# Interface substitutions in a minibinder against Immunity protein 8

The site on Immunity protein 8 of a Burkholderiaceae polymorphic toxin system posed a mixed chemical problem. Tryptophans and aliphatic side chains lay among carboxylates and arginines, so a binder had to cover nonpolar surface while accommodating charges of both signs. All structures and binding effects reported here were computed, not measured.

Target sequence: MKAEIKSLHSLQLEDRLINYQPDDVSNFGTWIRAHIGPQGEAGSEAFDIEVCTPDWLKSQCAIEGPMWGRHMLIVEAYDYEAIKAVIERYVATCHGDDWAVIAAKLSRMGAWEFEDYQGR

Starting 64-residue minibinder: SELKKIAKANVLYVKAQLGSGEMTLDEAKALVAQYLSEYEEAGMSDAALKAFSDAFDRVLFLFR

Predicted starting complex, target first:
Amino acid sequence: MKAEIKSLHSLQLEDRLINYQPDDVSNFGTWIRAHIGPQGEAGSEAFDIEVCTPDWLKSQCAIEGPMWGRHMLIVEAYDYEAIKAVIERYVATCHGDDWAVIAAKLSRMGAWEFEDYQGR
Amino acid sequence: SELKKIAKANVLYVKAQLGSGEMTLDEAKALVAQYLSEYEEAGMSDAALKAFSDAFDRVLFLFR
Repeated sequence: MKAEIKSLHSLQLEDRLINYQPDDVSNFGTWIRAHIGPQGEAGSEAFDIEVCTPDWLKSQCAIEGPMWGRHMLIVEAYDYEAIKAVIERYVATCHGDDWAVIAAKLSRMGAWEFEDYQGR
Repeated sequence: SELKKIAKANVLYVKAQLGSGEMTLDEAKALVAQYLSEYEEAGMSDAALKAFSDAFDRVLFLFR
């Protein structure tokens, strides 16, 4: 079984990621929602990735203090096609006998919608 | 600056209030909008406003 990206969305814009553009490509941070499901099948689950730049991270640490770096994709500058390609490349490595195995691998990249939030 | 110290404290305040459940997400969104308006009126630079807006968004995202 293989995984495929069904869609990419900007949580900030509440629209498709292709429509998102930061004011400063070298100083931004934003949440991306990737809908990923079994290749060739309907349905998907959400995996959230924080895409950001080092300059932005420095400013955020100055405000909030220490930050855990889980589910971050750190880039030099915003480039939609480059970001999409990096996510697609990781997803292509996530294979297994069933979806639960694949989703566990995907959760290393992005915050899985059924992770700890289901047990609250 | 003193304004930035206040803004940092307010980021941590909103995070604590959401974490304890004493504030709903909708109440937090309204308070964040009020804080950012106050910082802008008080003369916070556009760069600092952007940084604090992003920090508040990250806090709100934790509790979505």

Each mutant was made from the working design, the best obtained up to that point. Target residues are labelled as such, and all others belong to the binder.

## 1. R58P and F61Y

The predicted verdict on R58P with F61Y was greatly reduced binding. In helix 3, R58 had formed salt bridges with target E50 and E64, while F61 lay against target L11 and W31. The mutant could not be placed reliably. Proline removes the charge and disrupts helices, a plausible cause, though its effect was not separated from the tyrosine's.

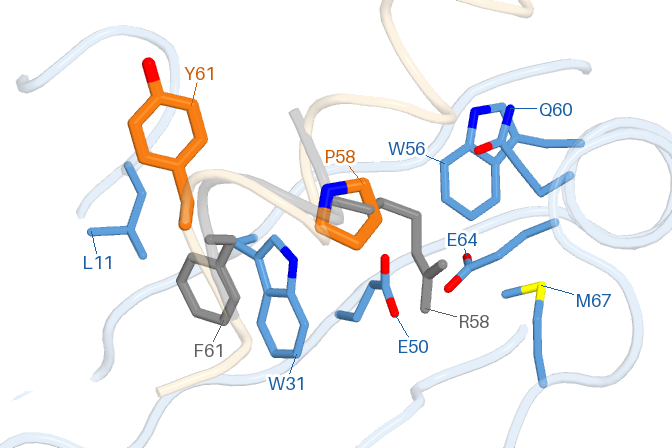
R58P and F61Y overlaid on the earlier pose near target L11, W31, E50 and E64, with old side chains gray, new ones orange and target residues blue. Dashes in these pictures mark polar contacts in a single prediction; some don't hold up in repeat predictions, and the text doesn't count them.

## 2. R58K and R64Q

Next to the working design, the R58K/R64Q mutant was predicted to bind far worse, and its position was uncertain. Lysine kept the charge at 58 but lacked the broad guanidinium that may help span two glutamates. Glutamine also removed the charge that had paired the terminal R64 with target D48.

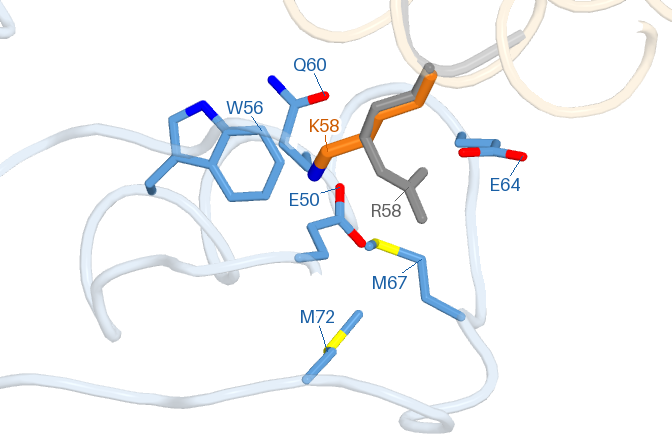
R58K overlaid on the earlier pose near target E50, W56 and E64.

## 3. A51Y and F61H

A51Y and F61H produced much weaker predicted binding, with no well-defined complex. The A51 backbone had hydrogen-bonded to target Q60, and tyrosine may have crowded that close approach. Histidine was probably a poorer, more polar partner than phenylalanine for target L11 and W31.

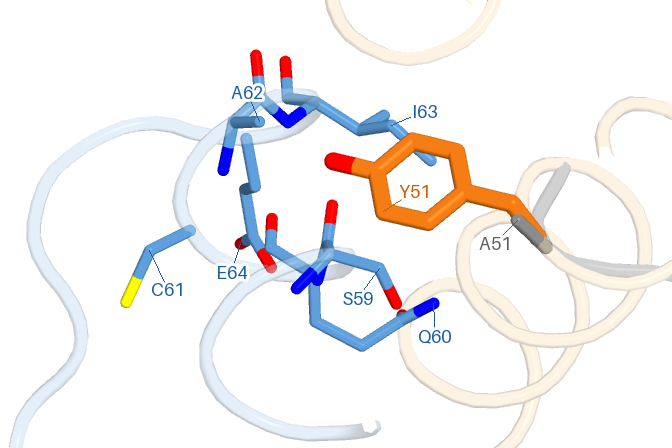
A51Y overlaid on the earlier pose near target S59, Q60 and I63.

## 4. D54E and R58D

The computed change in binding for D54E with R58D was a large decrease. D54 had both touched and hydrogen-bonded to target W56, a fit that a longer side chain might disturb. Aspartate at 58 would face target E50 and E64 with like charge. Repulsion seemed likely, but no dependable pose was available to show it.

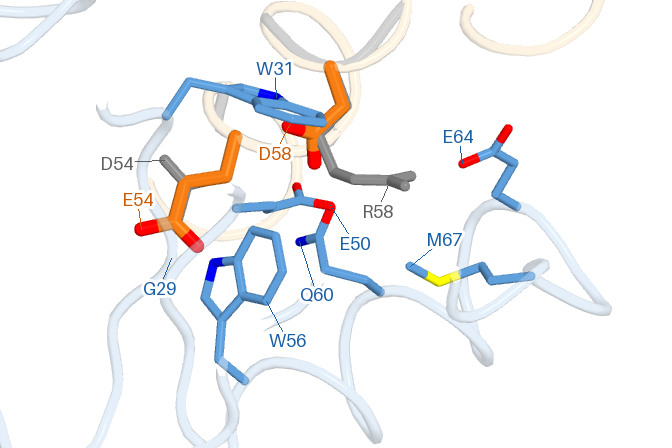
R58D and D54E overlaid on the earlier pose near target E50, W56 and E64.

## 5. L12F and R64E

L12F with R64E counted as a loss for predicted binding. F12 rested on target E64, which leucine had only grazed, but K15 lost its salt bridge to that residue. Reversing the charge at 64 removed the bridge to target D48, and R58 no longer packed against target E50 and M67. These losses apparently outweighed the added packing.

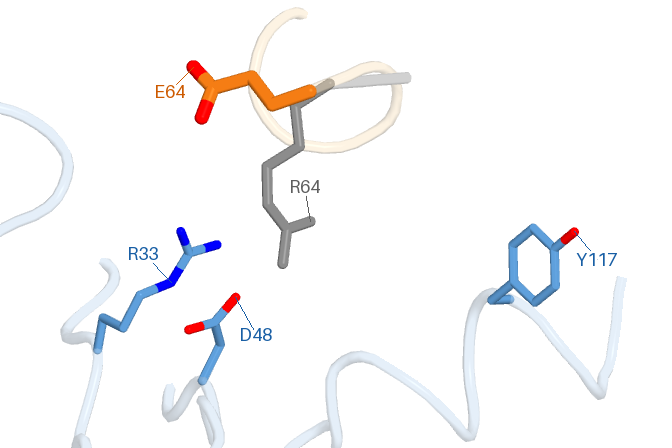
R64E with target R33, D48 and Y117.

## 6. D54Y, A55T and F61V

For D54Y, A55T and F61V, the modelled verdict was sharply reduced binding, without a credible pose. Tyrosine replaced the carboxylate that had bonded to target W56, threonine added a branch beside target Q60 and I63, and valine offered less reach toward target L11 and W31. Any of these could have contributed.

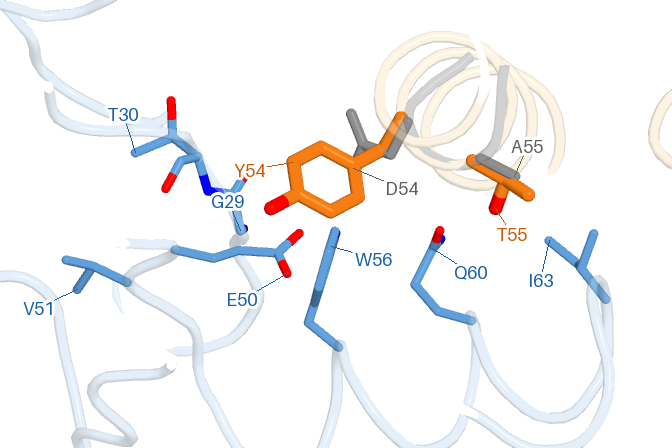
D54Y and A55T overlaid on the earlier pose near target W56, Q60 and I63.

## 7. F52I and F61M

Compared with the working design, the F52I/F61M mutant was expected to bind about equally well. I52 met target I63 as phenylalanine had, and M61 retained contact with target W31, though not target L11. Neither aromatic ring appeared essential when the replacement was hydrophobic. The starting sequence remained the working design.

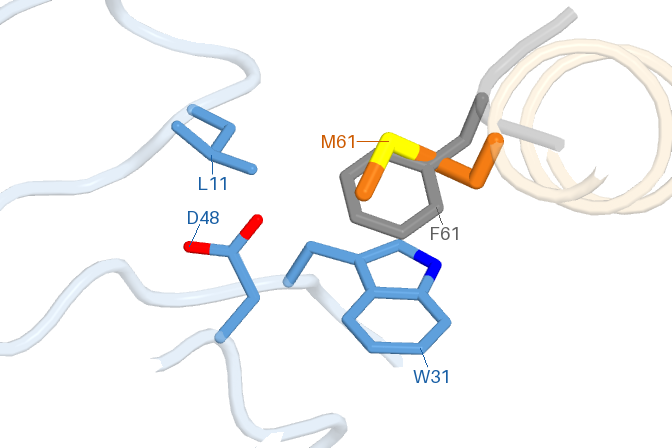
F61M with target L11, W31 and D48.

## 8. A55V and L62Y

What A55V and L62Y produced was weaker predicted binding, with an uncertain placement. A55 had sat against target I63, its backbone bonded to target Q60, whereas L62 had made no lasting contact. A β-branched valine may have fitted that close approach poorly, although the tyrosine could also have interfered.

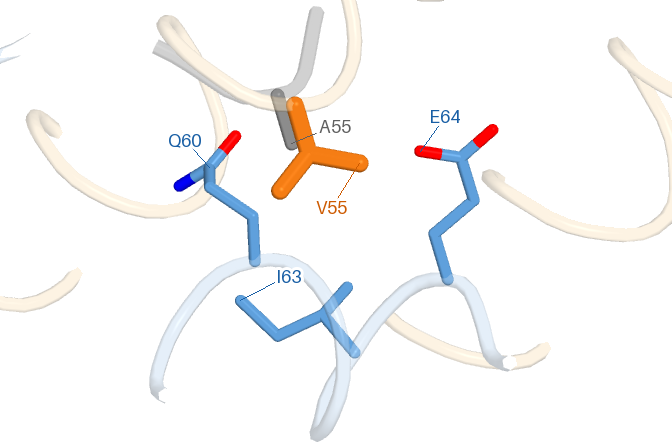
A55V with target Q60, I63 and E64.

## 9. D57M and F61M

With D57M and F61M, computed binding increased. M61 covered target L11 and W31 as phenylalanine had. D57 had only brushed target Q12, and M57 made no persistent contact, so the contacts did not explain the gain. Methionine's greater helix propensity, or removal of a charge near nonpolar surface, may have helped. Both substitutions entered the working design.

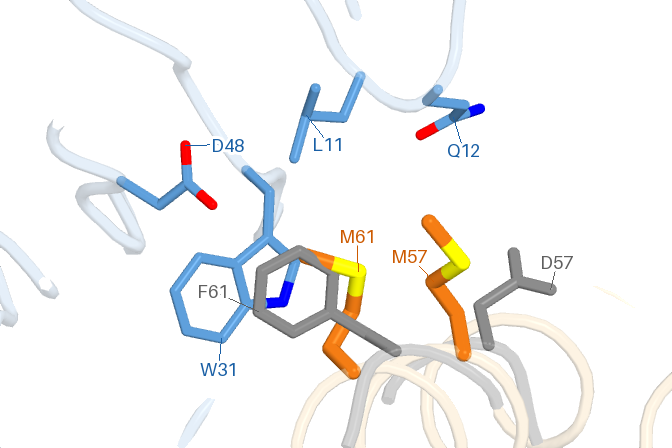
F61M and D57M with target L11, Q12, W31 and D48.

## 10. S20K, A51L and L62R

S20K, A51L and L62R together counted as a win for predicted binding. L51 kept the backbone hydrogen bond to target Q60 and added packing against target S59 and I63. R62 formed a salt bridge with target E64, which leucine had scarcely reached, while position 20 stayed out of contact. The new packing and charge pairing were both plausible contributors, and all three substitutions were carried forward.

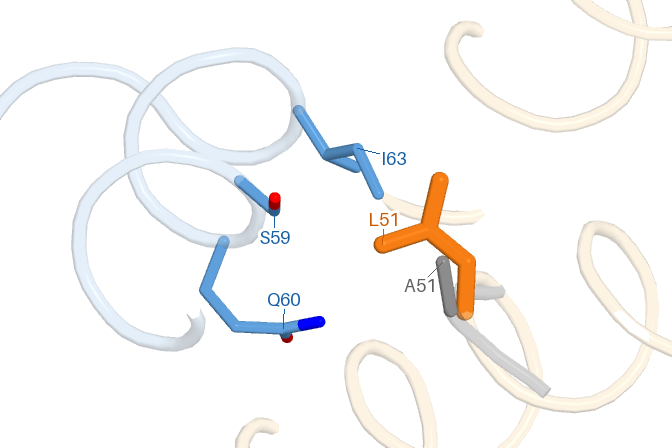
A51L with target S59, Q60 and I63.

## 11. M57D, M61H and R62E

The computed verdict on M57D, M61H and R62E was greatly reduced binding, and no trustworthy complex emerged. In the working design, both methionines now touched target W31, and R62 paired with target E64. The mutant offered polar groups to that tryptophan and an acid to that glutamate, probably a mismatch at both places.

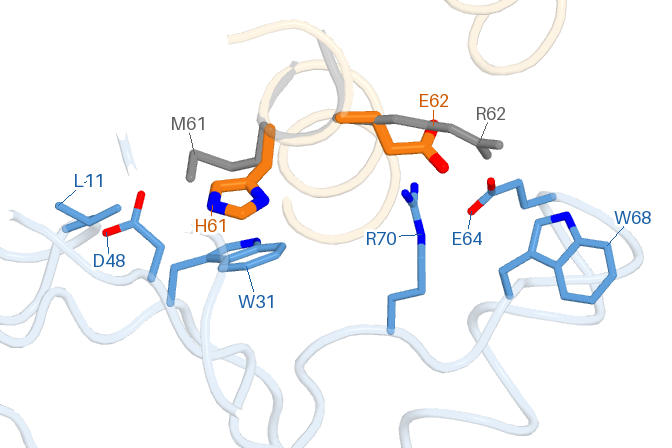
R62E and M61H overlaid on the earlier pose near target L11, W31 and E64.

## 12. R58I, M61K and R62L

Relative to the working design, the R58I/M61K/R62L mutant was predicted to bind far worse and could not be positioned with confidence. It lacked both arginines that had served target E50 and E64, and it brought a charge to the nonpolar patch at target L11 and W31. Charged and hydrophobic groups had seemingly exchanged their preferred surroundings.

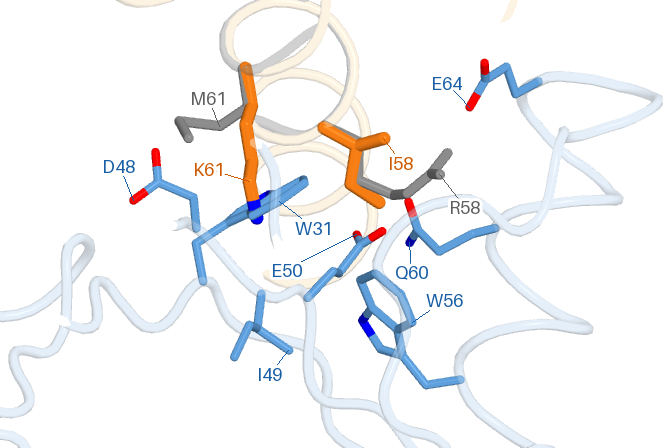
R58I and M61K overlaid on the earlier pose near target W31, D48, E50 and E64.

## 13. L12S and M61Y

L12S and M61Y yielded much weaker modelled binding. Y61 still reached target L11 and W31, but serine gave up leucine's contact with target E64. Packing was also lost between K15 and target E64, and between L51 and target I63. This suggested a loosening across both helices, which either substitution might have started.

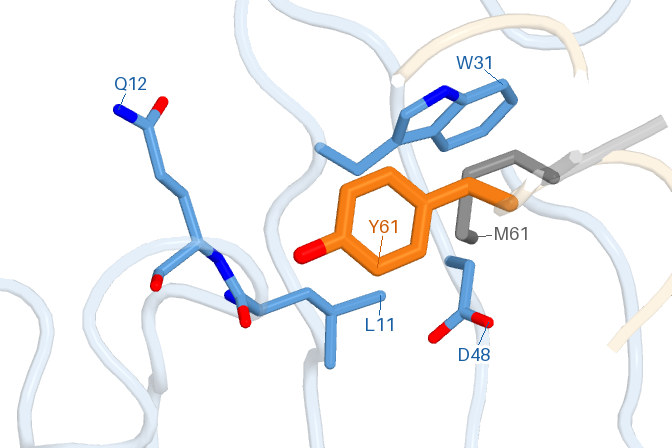
M61Y with target L11, Q12, W31 and D48.

## 14. L51F and M61F

The predicted change in binding for L51F with M61F was a steep decrease, leaving the pose unresolved. L51 had fitted against target S59 and I63, where a rigid ring may have been too bulky. Phenylalanine at 61 had contacted target L11 and W31 in the starting design, so suspicion fell more on position 51, although that substitution was not tested alone.

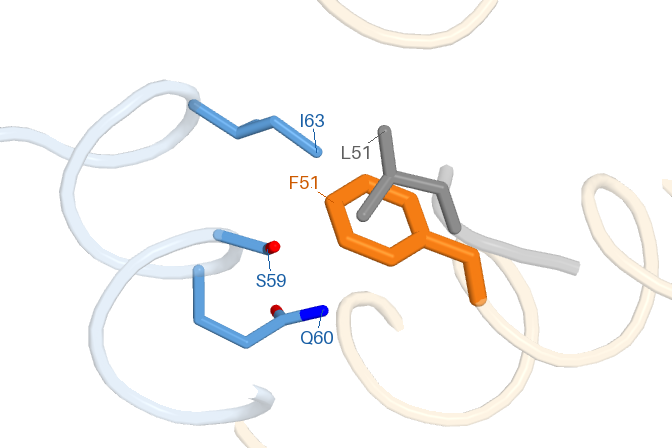
L51F with target S59, Q60 and I63.

## 15. L51S and R58P

L51S with R58P amounted to a heavy loss for predicted binding, with no reliable geometry. Serine lacked the nonpolar surface that L51 had presented to target I63. Proline could not replace the salt bridges from R58 to target E50 and E64, and probably distorted helix 3 as well.

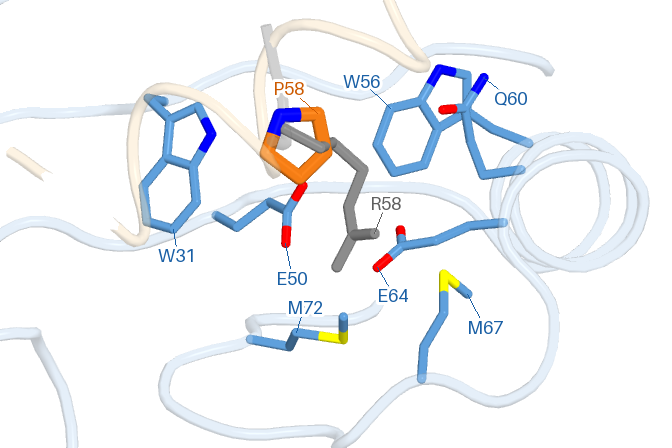
R58P overlaid on the earlier pose near target E50, W56, E64 and M67.

## 16. A48D and F63A

The modelled verdict on A48D with F63A was improved binding. Neither position held a steady target contact before or after, but new packing appeared elsewhere: M57 with target L11, M61 with target D48, and R62 with target W31. R62 also now bridged to target E50 instead of target E64. The effect was presumably indirect, perhaps a reseating of helix 3. Both substitutions were retained.

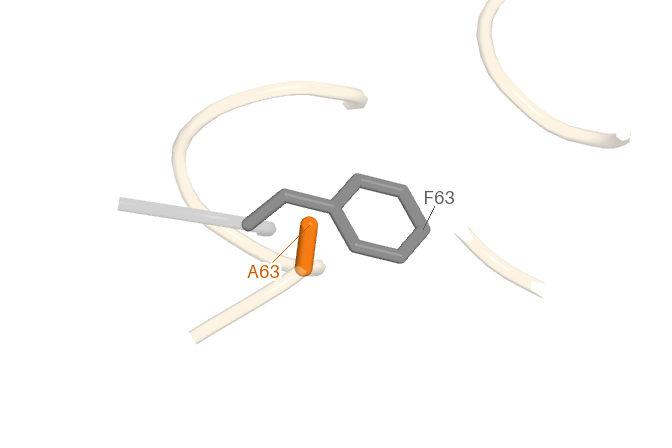
F63A, with no target residue near enough to be drawn.

## 17. L12M, M57R and R62A

Next to the working design, the L12M/M57R/R62A mutant was expected to bind worse. M12 preserved contact with target E64, but R57 touched only target Q12, giving up target L11 and W31. A62 lost arginine's packing on target W31, its salt bridge to target E50 and its hydrogen bond to the backbone of target R70. M61 also withdrew from target D48. Thinner coverage around the tryptophan and the missing charge pair probably both mattered.

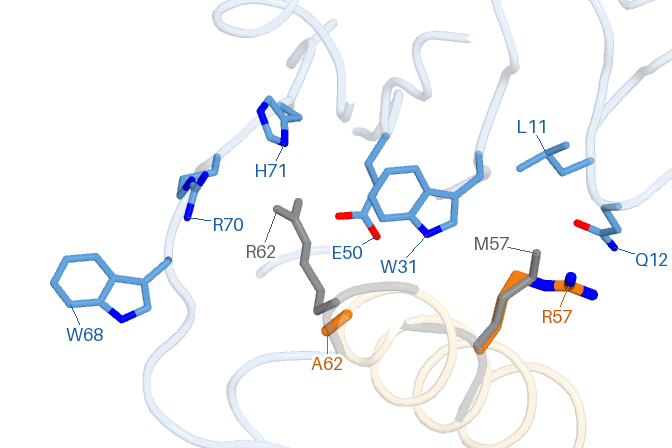
R62A and M57R with target L11, Q12, W31, E50 and R70.

## 18. A55T and R58M

What A55T and R58M produced was much weaker predicted binding. T55 still engaged target Q60 and I63, but M58 lay against target G29, T30, W31 and W56, without arginine's salt bridges. D54 lost its hold on target W56, and L51 its hydrogen bond to target Q60. New bonds from K15 to the backbone of target E64 and P66, with V59 now against target E64, suggested a shift to a less favorable position.

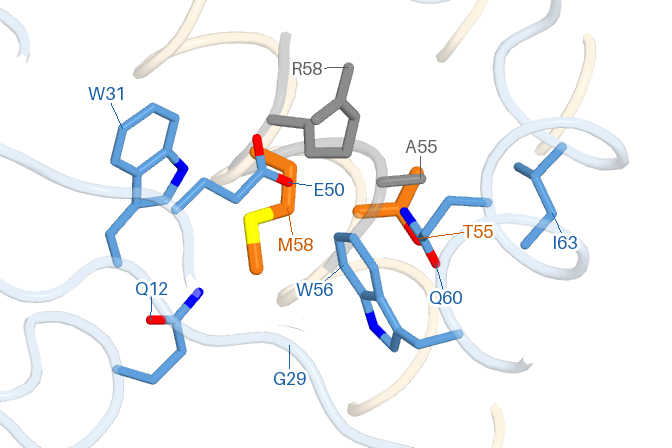
R58M and A55T with target G29, W31, E50, W56, Q60 and I63.

## Final design and target preferences

The best design was mutant 16, which carried S20K, A48D, A51L, D57M, F61M, L62R and F63A. It was predicted to bind far better than the starting design, through a confidently modelled interface.

Final sequence: SELKKIAKANVLYVKAQLGKGEMTLDEAKALVAQYLSEYEEAGMSDADLKLFSDAFMRVLMRAR

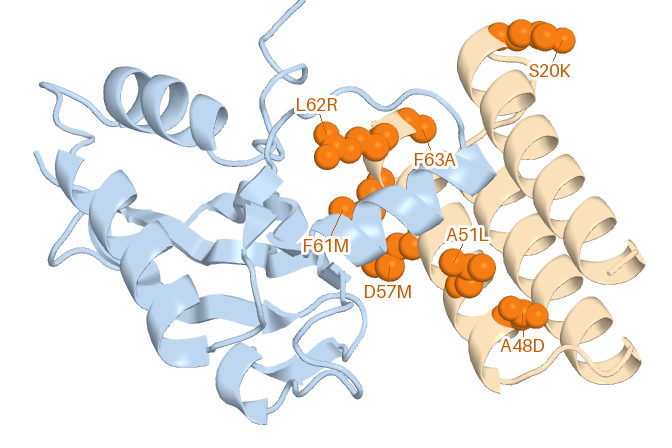
The final complex, with the target pale blue, the binder pale orange and side chains that differ from the start as orange spheres.

The predictions favored arginine at 58, bridging target E50 and E64 while lying against target W56 and M67. Every mutant that replaced it, even with lysine, fared far worse, although each carried at least one other substitution. A second arginine at 62 suited the same acidic region despite the nearby target R70. Methionines at 57 and 61 gave flexible, nonpolar cover to target L11 and W31.

Around target I63, the favored arrangement was a hydrophobic cluster of V11, L51, F52 and a small A55, with the backbone at 51 and 55 bonded to target Q60. D54 supplied a hydrogen bond to target W56. From helix 1, K8 bonded to the backbone of target A62, while a nonpolar L12 and a positive K15 engaged target E64.

On the evidence of these combined substitutions, the predictions favored avoiding proline at 58, acids at 58 or 62, aromatic rings or serine at 51, β-branching at 55, and polar or charged side chains at 61.